A phenylalanine on a helix is the most distinctive residue of this site on 50S ribosomal protein L9 from Pseudovibrio. Charged side chains lie near it, and the site continues across strands and loops that offer an arginine, a threonine, a valine, a glycine and a proline.

The target sequence, possibly a single domain of the protein, was: MAAKMKIEILKRTVCGGEPVAPGDVVNASEKDAKFLINMKKAETTTRRVGKAKAGEKPKEEDEPAGD

The starting design, an 84-residue minibinder, was: SEEEEEALIRRIMNALVAYIPEIGKELKSPRLREILHKRVVRRARRLIEEMKAGGIEIDRNAVLEALIKIADEELEELKAIEAQ

Modelled complex:
């Protein structure tokens, strides 16, 4: 069984072929998890796997680096 | 191998195609959602073709991140149009 890491998504992206959103917690392959952490799109977490709350659709300000 | 590369490209494109409708929810217009999909897929295919022609090794994660940026750019352009 390939090693998995539990991560919380910080920025909208794709992980494991599935779209993921800020606040989502997923199990990802070690390679995918390390890649997203390195790109600052995810971080390790102790939260349960699950999607972000439906009531917080972003109008969240992404970092203004999208300038 | 060529077969492994084609399988990789397919996986990358499948992930992108799944991503597009999720971000397209920010658009109210079904027409603009369709345009988003078409523009993103077109640009993605061109990027991949250019990488292959240039002999660049296709790295799944790096290419996918570049394609996600393309999708985000197209979304922002269409959002600006919709806000007019």
């Amino acid at each position: 069984m390939a090693a998995k890491m539990k991560i919380e998504i910080l920025k909208r992206t794709v992980c494991g072929g599935e779209p993921v959103a800020p606040g989502d917690v997923v199990n990802a392959s070690e390679k995918d998890a390390k890649f997203l952490i390195n790109m600052k799109k995810a971080e390790t977490t102790t939260r349960r796997v699950g999607k972000a709350k439906a009531g917080e659709k972003p109008k969240e300000e992404d970092e203004p680096a999208g300038d | 191998s060529e077969e492994e590369e084609e399988a990789l490209i397919r996986r990358i494109m499948n992930a992108l195609v799944a991503y597009i409708p999720e971000i397209g929810k920010e658009l109210k217009s079904p027409r603009l959602r369709e345009i988003l999909h078409k523009r993103v897929v077109r640009r993605a295919r061109r990027l991949i073709e250019e990488m292959k022609a240039g002999g660049i090794e296709i790295d799944r994660n790096a290419v996918l991140e570049a394609l996600i940026k393309i999708a985000d750019e197209e979304l922002e352009e269409l959002k600006a149009i919709e806000a007019q």

All structures and binding effects described here were computed, not measured.

From the binder's helix 1, Ala15 lay against target Gly17, Ala18 and Glu22 against target Pro19, Ile23 against target Arg12, and Tyr19 across target Arg12, Thr13 and Val14. From helix 3, Arg60 formed a salt bridge with target Asp32, Asn61 and Glu65 met target Phe35, and Leu64 and Ile68 covered target Val14. A script chose the substitutions, applying each set to the working design, the best one up to that point.

In trial 1, p.Glu65Met was predicted to leave binding about where it was. The glutamate on helix 3 had hydrogen-bonded to target Thr13 and formed a salt bridge with target Lys41. Methionine gave up both but still rested against target Phe35 and Lys41, so its nonpolar contact may have offset the polar losses. The starting design was retained.

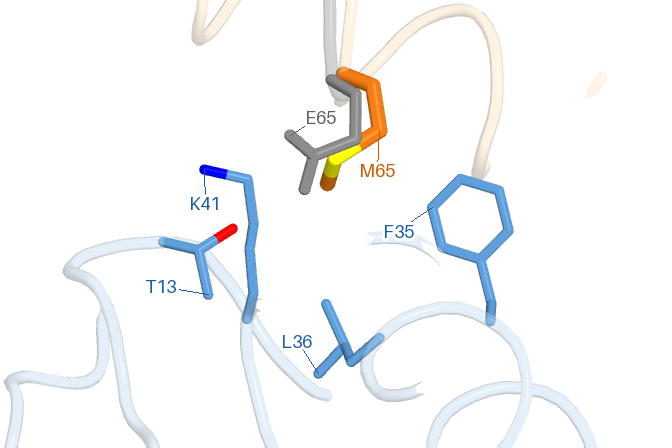
The p.Glu65Met substitution, with the old side chain in gray, the new one in orange, and target Thr13, Phe35, Leu36 and Lys41 in blue. Dashes in these pictures mark polar contacts in a single prediction; the text counts only contacts that most of the models share.

The affinity of the trial 2 variant, p.Glu22Ile + p.Glu65Tyr, was estimated to be lower than that of the working design. Both helices lost an acid, one beside target Pro19 and the other paired with target Lys41. The variant could not be placed reliably on the target and was dropped. Since methionine had been tolerated at position 65, losing that charge seemed an insufficient explanation; the rigid tyrosine ring or the branched isoleucine may have fitted poorly.

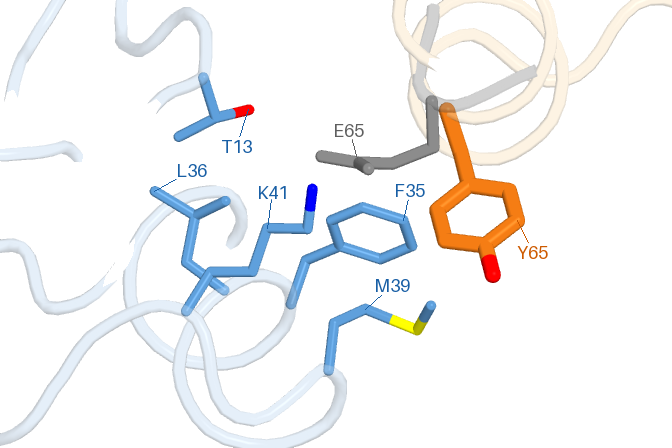
The p.Glu65Tyr substitution, overlaid on the earlier pose, with target Thr13, Phe35, Met39 and Lys41.

For p.Ala18Leu + p.Ile23Val, in trial 3, the computed effect on binding was strongly favorable. Both helix 1 positions kept their partners, Leu18 against target Pro19 and Val23 against target Arg12, while binder Asn61 on helix 3 gained a hydrogen bond to target Asp32. Leucine plausibly covered more of the proline ring than alanine could, although its contribution could not be separated from that of the smaller valine. The pair entered the working design.

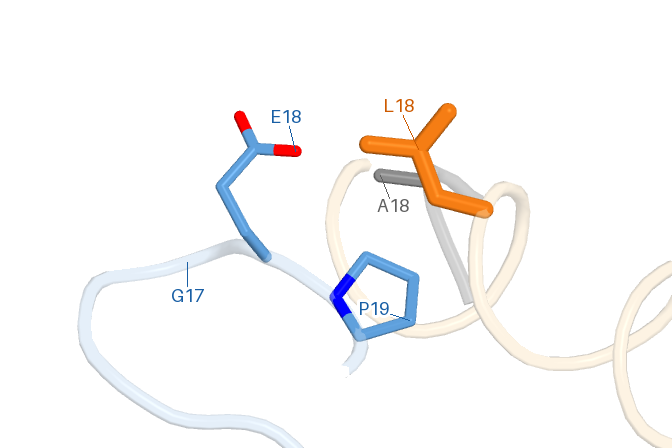
The p.Ala18Leu substitution beside target Gly17, Glu18 and Pro19.

Trial 4, p.Glu22Thr + p.Leu75Lys, was classed as sharply reducing predicted affinity. Glu22 had lain against target Pro19, and Leu75 on helix 3 had only grazed target Arg12. No dependable model of the complex emerged, and the pair was discarded. A lysine near that arginine could have been repelled, and threonine may have been too short to replace the glutamate.

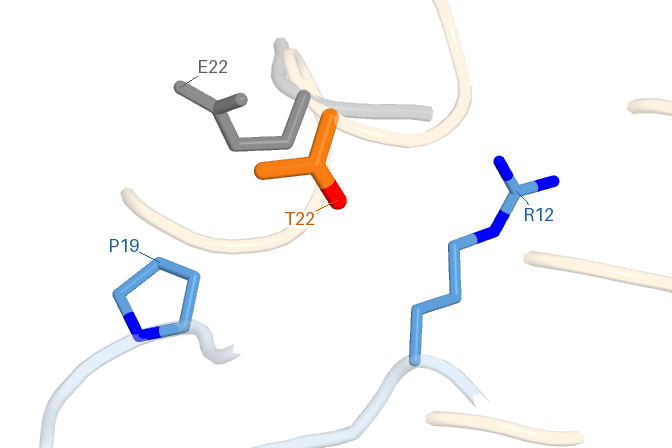
The p.Glu22Thr substitution, overlaid on the earlier pose, with target Arg12 and Pro19.

The prediction for p.Ala15Leu + p.Lys79Leu, in trial 5, was a large loss of binding. Ala15 had sat against target Gly17, whereas Lys79 on helix 3 had no consistent contact. Glycine lets a helix come very close to the backbone, so crowding by Leu15 was the likelier cause. The variant's placement was too uncertain to confirm this, and neither substitution was kept.

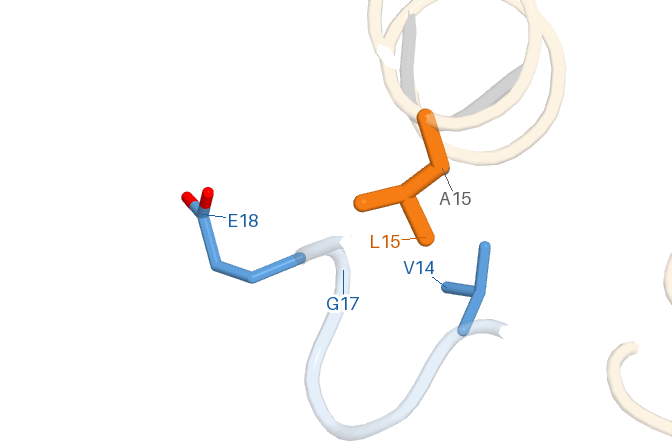
The p.Ala15Leu substitution on the earlier pose, near target Val14, Gly17 and Glu18.

With p.Leu18Tyr + p.Leu64Asn applied in trial 6, binding was expected to be much weaker. Leu18 had covered target Pro19, and Leu64 by then only brushed target Val14. The model found no convincing arrangement for the variant. Tyrosine may have been too large beside the proline, or asparagine, polar and a poor helix former, may have unsettled helix 3. Both leucines stayed.

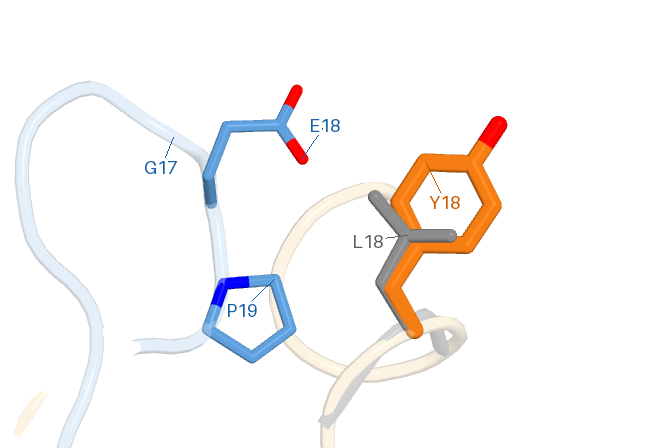
The p.Leu18Tyr substitution on the earlier pose, near target Gly17, Glu18 and Pro19.

In trial 7, p.Leu18Asp greatly reduced modelled binding and was rejected. Here the effect belonged to position 18 alone. Although the new contacts could not be trusted, the chemistry suggested a reason: aspartate offered little nonpolar surface to target Pro19 and brought a negative charge toward target Glu18.

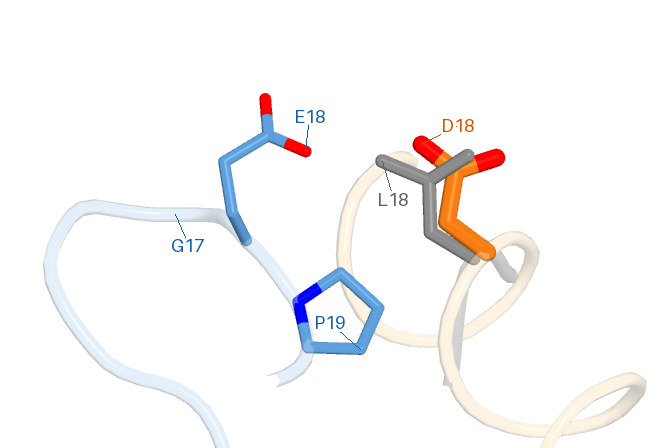
The p.Leu18Asp substitution, superposed on the earlier pose, with target Gly17, Glu18 and Pro19.

The affinity of p.Ile68Glu, in trial 8, was estimated to be far below that of the working design. The isoleucine on helix 3 had nestled against target Thr13 and Val14, and the glutamate variant had no well-defined position on the target. Partly burying a carboxylate against that strand probably cost too much in lost hydration. Isoleucine was retained.

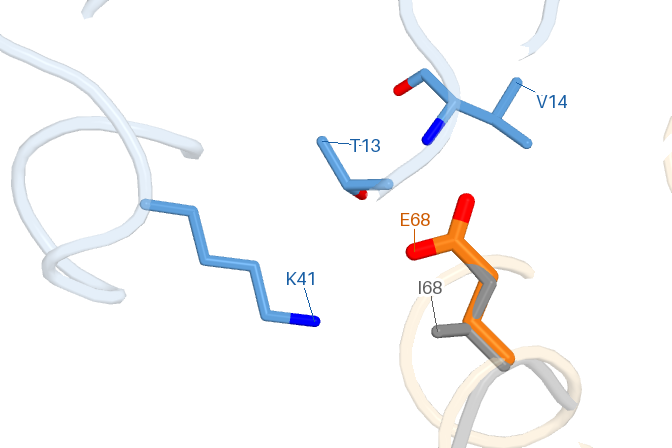
The p.Ile68Glu substitution, superposed on the earlier pose, with target Thr13, Val14 and Lys41.

For p.Glu65Asp, in trial 9, the computed effect on binding was favorable. In the working design, Glu65 had contacted target Phe35, Met39 and Lys41. Aspartate, one methylene shorter, kept the Phe35 contact and the Lys41 salt bridge but shed the other packing. It may have held the same charge pair with less flexibility to lose, though the contacts alone did not explain the gain. Asp65 was carried forward.

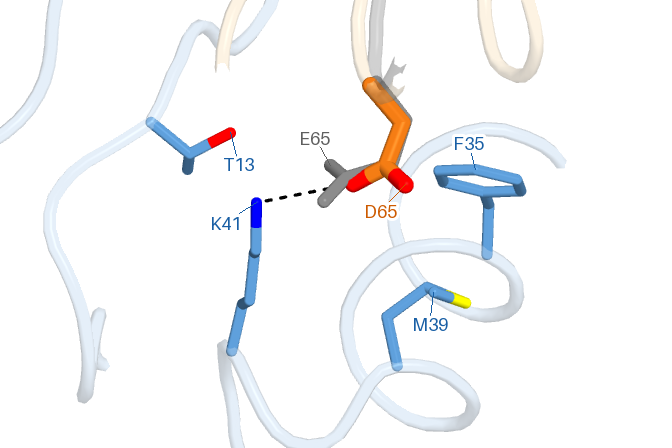
The p.Glu65Asp substitution among target Thr13, Phe35, Met39 and Lys41.

Trial 10, p.Asn61Phe + p.Asp65Tyr, was classed as strongly lowering predicted affinity. Both original residues had touched target Phe35 while making a polar link, Asn61 to target Asp32 and Asp65 to target Lys41. Aromatic rings can pair well with phenylalanine, but two of them a helical turn apart may have crowded it while sacrificing those links. The variant gave no credible complex and was set aside.

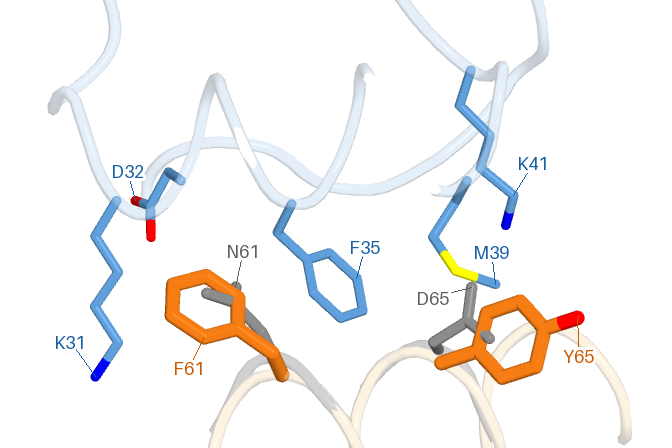
The p.Asn61Phe + p.Asp65Tyr substitutions on the earlier pose, with target Lys31, Asp32, Phe35, Met39 and Lys41.

The prediction for p.Leu18Thr + p.Asn61His, in trial 11, was a large loss of binding. Yet Thr18 still touched target Pro19, His61 preserved both the hydrogen bond to target Asp32 and the contact with target Phe35, and binder Leu64 settled against target Val14. These contacts did not account for the result. Poorer nonpolar coverage of the proline would agree with the aspartate result at position 18, but histidine could also have contributed. Neither was adopted.

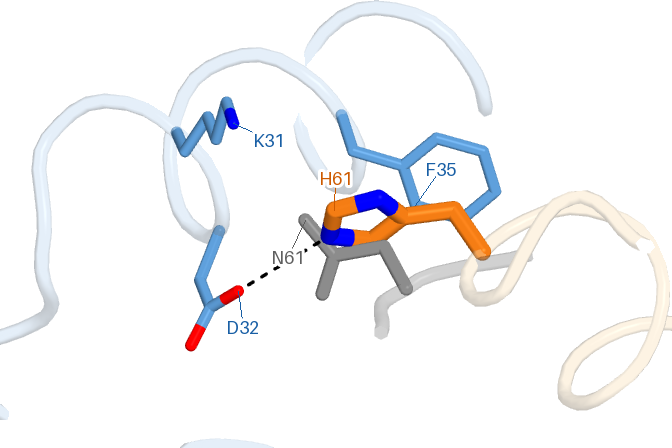
The p.Asn61His substitution beside target Lys31, Asp32 and Phe35.

With p.Leu18Trp + p.Asp72Trp applied in trial 12, binding was expected to fall steeply. One tryptophan replaced the leucine on target Pro19, and the other removed a salt bridge from helix 3 to target Arg12. Either excess bulk or the missing charge could have been responsible, and the predicted geometry was too doubtful to say which. The working design stood.

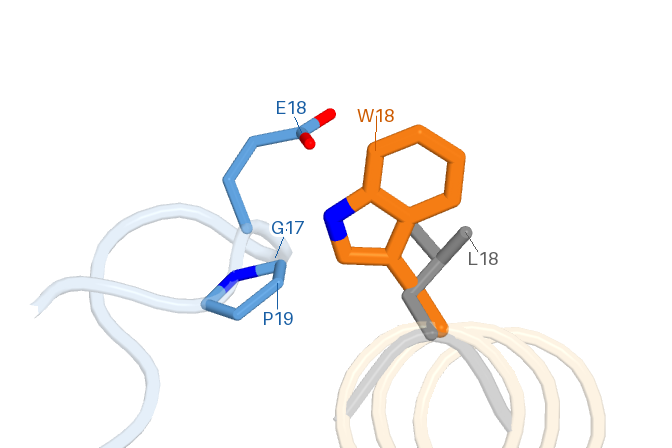
The p.Leu18Trp substitution, overlaid on the earlier pose, with target Gly17, Glu18 and Pro19.

In trial 13, p.Glu34Asp + p.Ala62Lys did not appreciably alter modelled binding. Position 34, on binder helix 2, made no lasting contact as either acid, and position 62 on helix 3 only skimmed target Phe35 as either alanine or lysine. Both presumably lay too far toward the periphery for these changes to matter, and the pair was not kept.

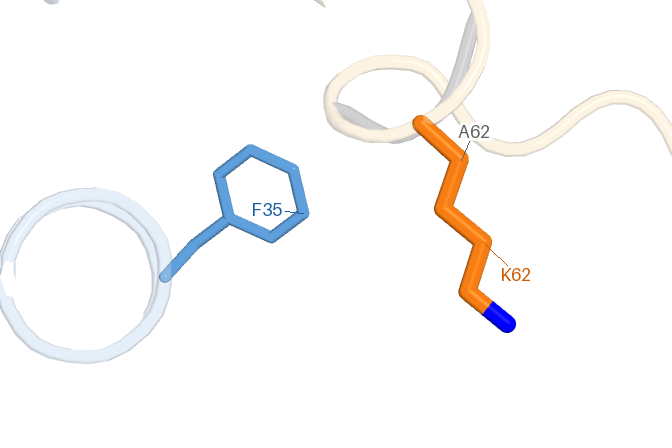
The p.Ala62Lys substitution near target Phe35.

The affinity of the trial 14 variant, p.Asn61Leu + p.Ile68Val, was estimated to exceed that of the working design. Leu61 gave up the hydrogen bond to target Asp32 but lay against target Lys31, Asp32 and Phe35. Val68 kept target Thr13 and let go of Val14, while binder Tyr19 gained contact with target Pro19. Broader nonpolar packing on the target helix may have outweighed the lost hydrogen bond, although neither substitution was tested alone. Both joined the working design.

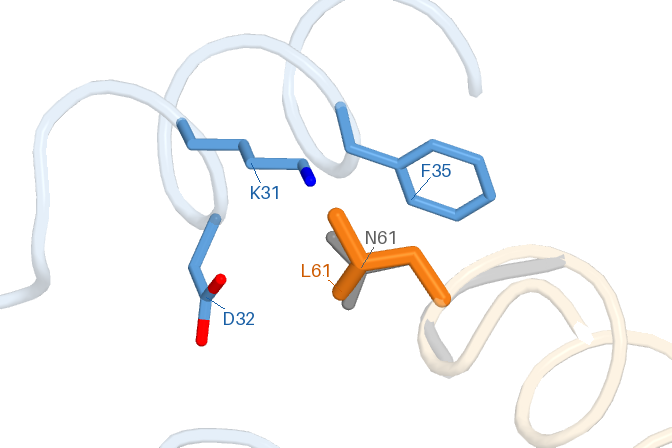
The p.Asn61Leu substitution beside target Lys31, Asp32 and Phe35.

Trial 15, p.Tyr19Glu + p.Val23Asp, was classed as severely reducing predicted affinity. Tyr19 had hydrogen-bonded to target Arg12 and spread over Arg12, Thr13, Val14 and Pro19, with Val23 also leaning on the arginine. Acids might seem natural partners for arginine, but these removed a broad packing surface that charge apparently could not replace. No trustworthy binding mode remained, and the pair was rejected.

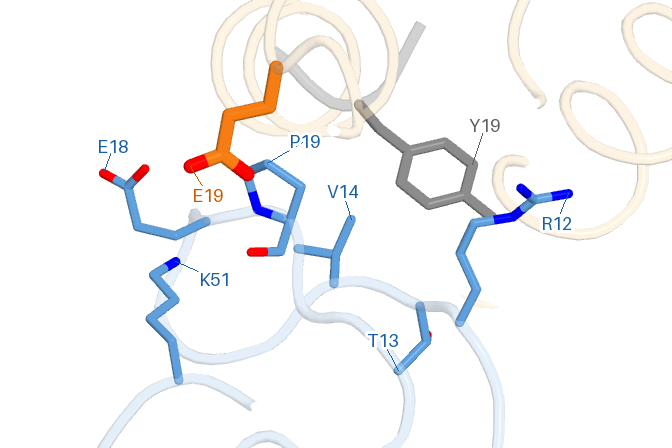
The p.Tyr19Glu substitution on the earlier pose, with target Arg12, Thr13, Val14 and Pro19.

The prediction for p.Asp65Val + p.Leu75Asp, in trial 16, was a heavy loss of binding. Valine could not maintain the salt bridge to target Lys41, and aspartate replaced a leucine at the fringe of target Arg12. The variant's contacts were indeterminate. Given the earlier tolerance of methionine at position 65, the trouble may have been shape or stability, as both incoming residues are relatively poor helix formers. Neither was carried forward.

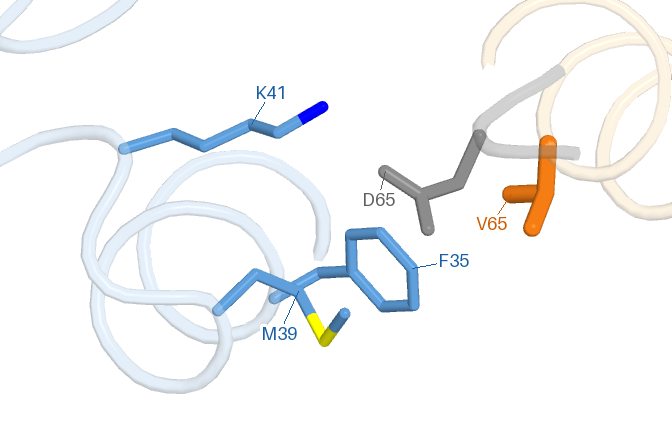
The p.Asp65Val substitution on the earlier pose, with target Phe35, Met39 and Lys41.

With p.Glu22Leu + p.Arg60His applied in trial 17, binding was expected to be greatly reduced. Leu22 still met target Pro19, but His60 no longer engaged the target, so the salt bridge to target Asp32 disappeared. Binder Val68 also lost target Thr13, while binder Leu64 gained target Val14. The missing salt bridge was the most evident suspect, though a cost at position 22 could not be excluded. The pair was discarded.

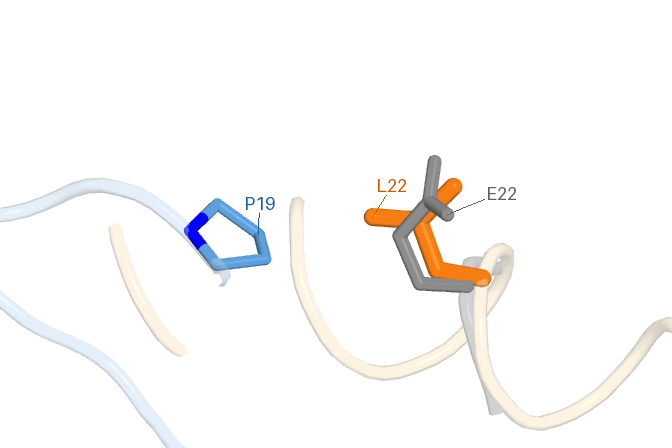
The p.Glu22Leu substitution beside target Pro19.

The best design overall came from trial 14 and carried p.Ala18Leu + p.Ile23Val + p.Asn61Leu + p.Glu65Asp + p.Ile68Val. Its interface was modelled with confidence, and its predicted binding was far better than that of the starting design.

Its sequence was: SEEEEEALIRRIMNALVLYIPEVGKELKSPRLREILHKRVVRRARRLIEEMKAGGIEIDRLAVLDALVKIADEELEELKAIEAQ

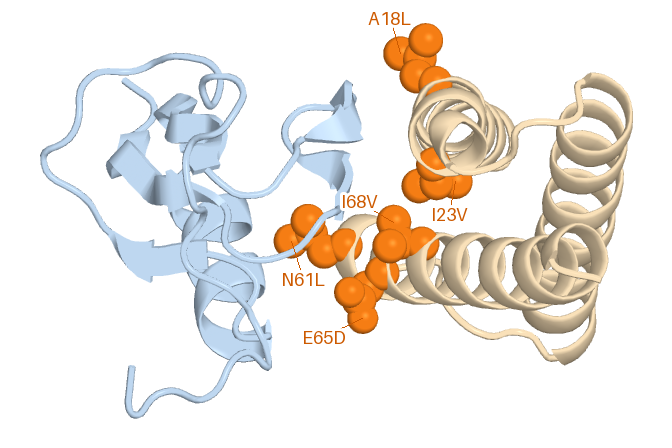
The whole final complex, with the target in pale blue, the binder in pale orange, and side chains that differ from the start as orange spheres.

Against this target, the predictions favored closely fitted nonpolar side chains bordered by complementary charges. On binder helix 1, that meant a small Ala15 against target Gly17, a medium aliphatic Leu18 on target Pro19 with Glu22 alongside, an aromatic Tyr19 spanning target Arg12 to Val14 and Pro19, and a compact Val23 on target Arg12. On helix 3, it meant Leu61 against target Phe35 and its neighbors, and a nonpolar Val68 at target Thr13. Around these, binder Arg60 paired with target Asp32, binder Glu26 and Asp72 with target Arg12, and binder Asp65 with target Lys41, where the shorter acid was preferred.

The predictions argued most directly against acids at binder positions 18 and 68, each tested alone. With the ambiguity that comes from paired substitutions, they also disfavored acids at 19 and 23, extra bulk at 15, large aromatic rings at 18, 61 and 65, and replacing Glu22, Arg60, Asp72 or Leu75.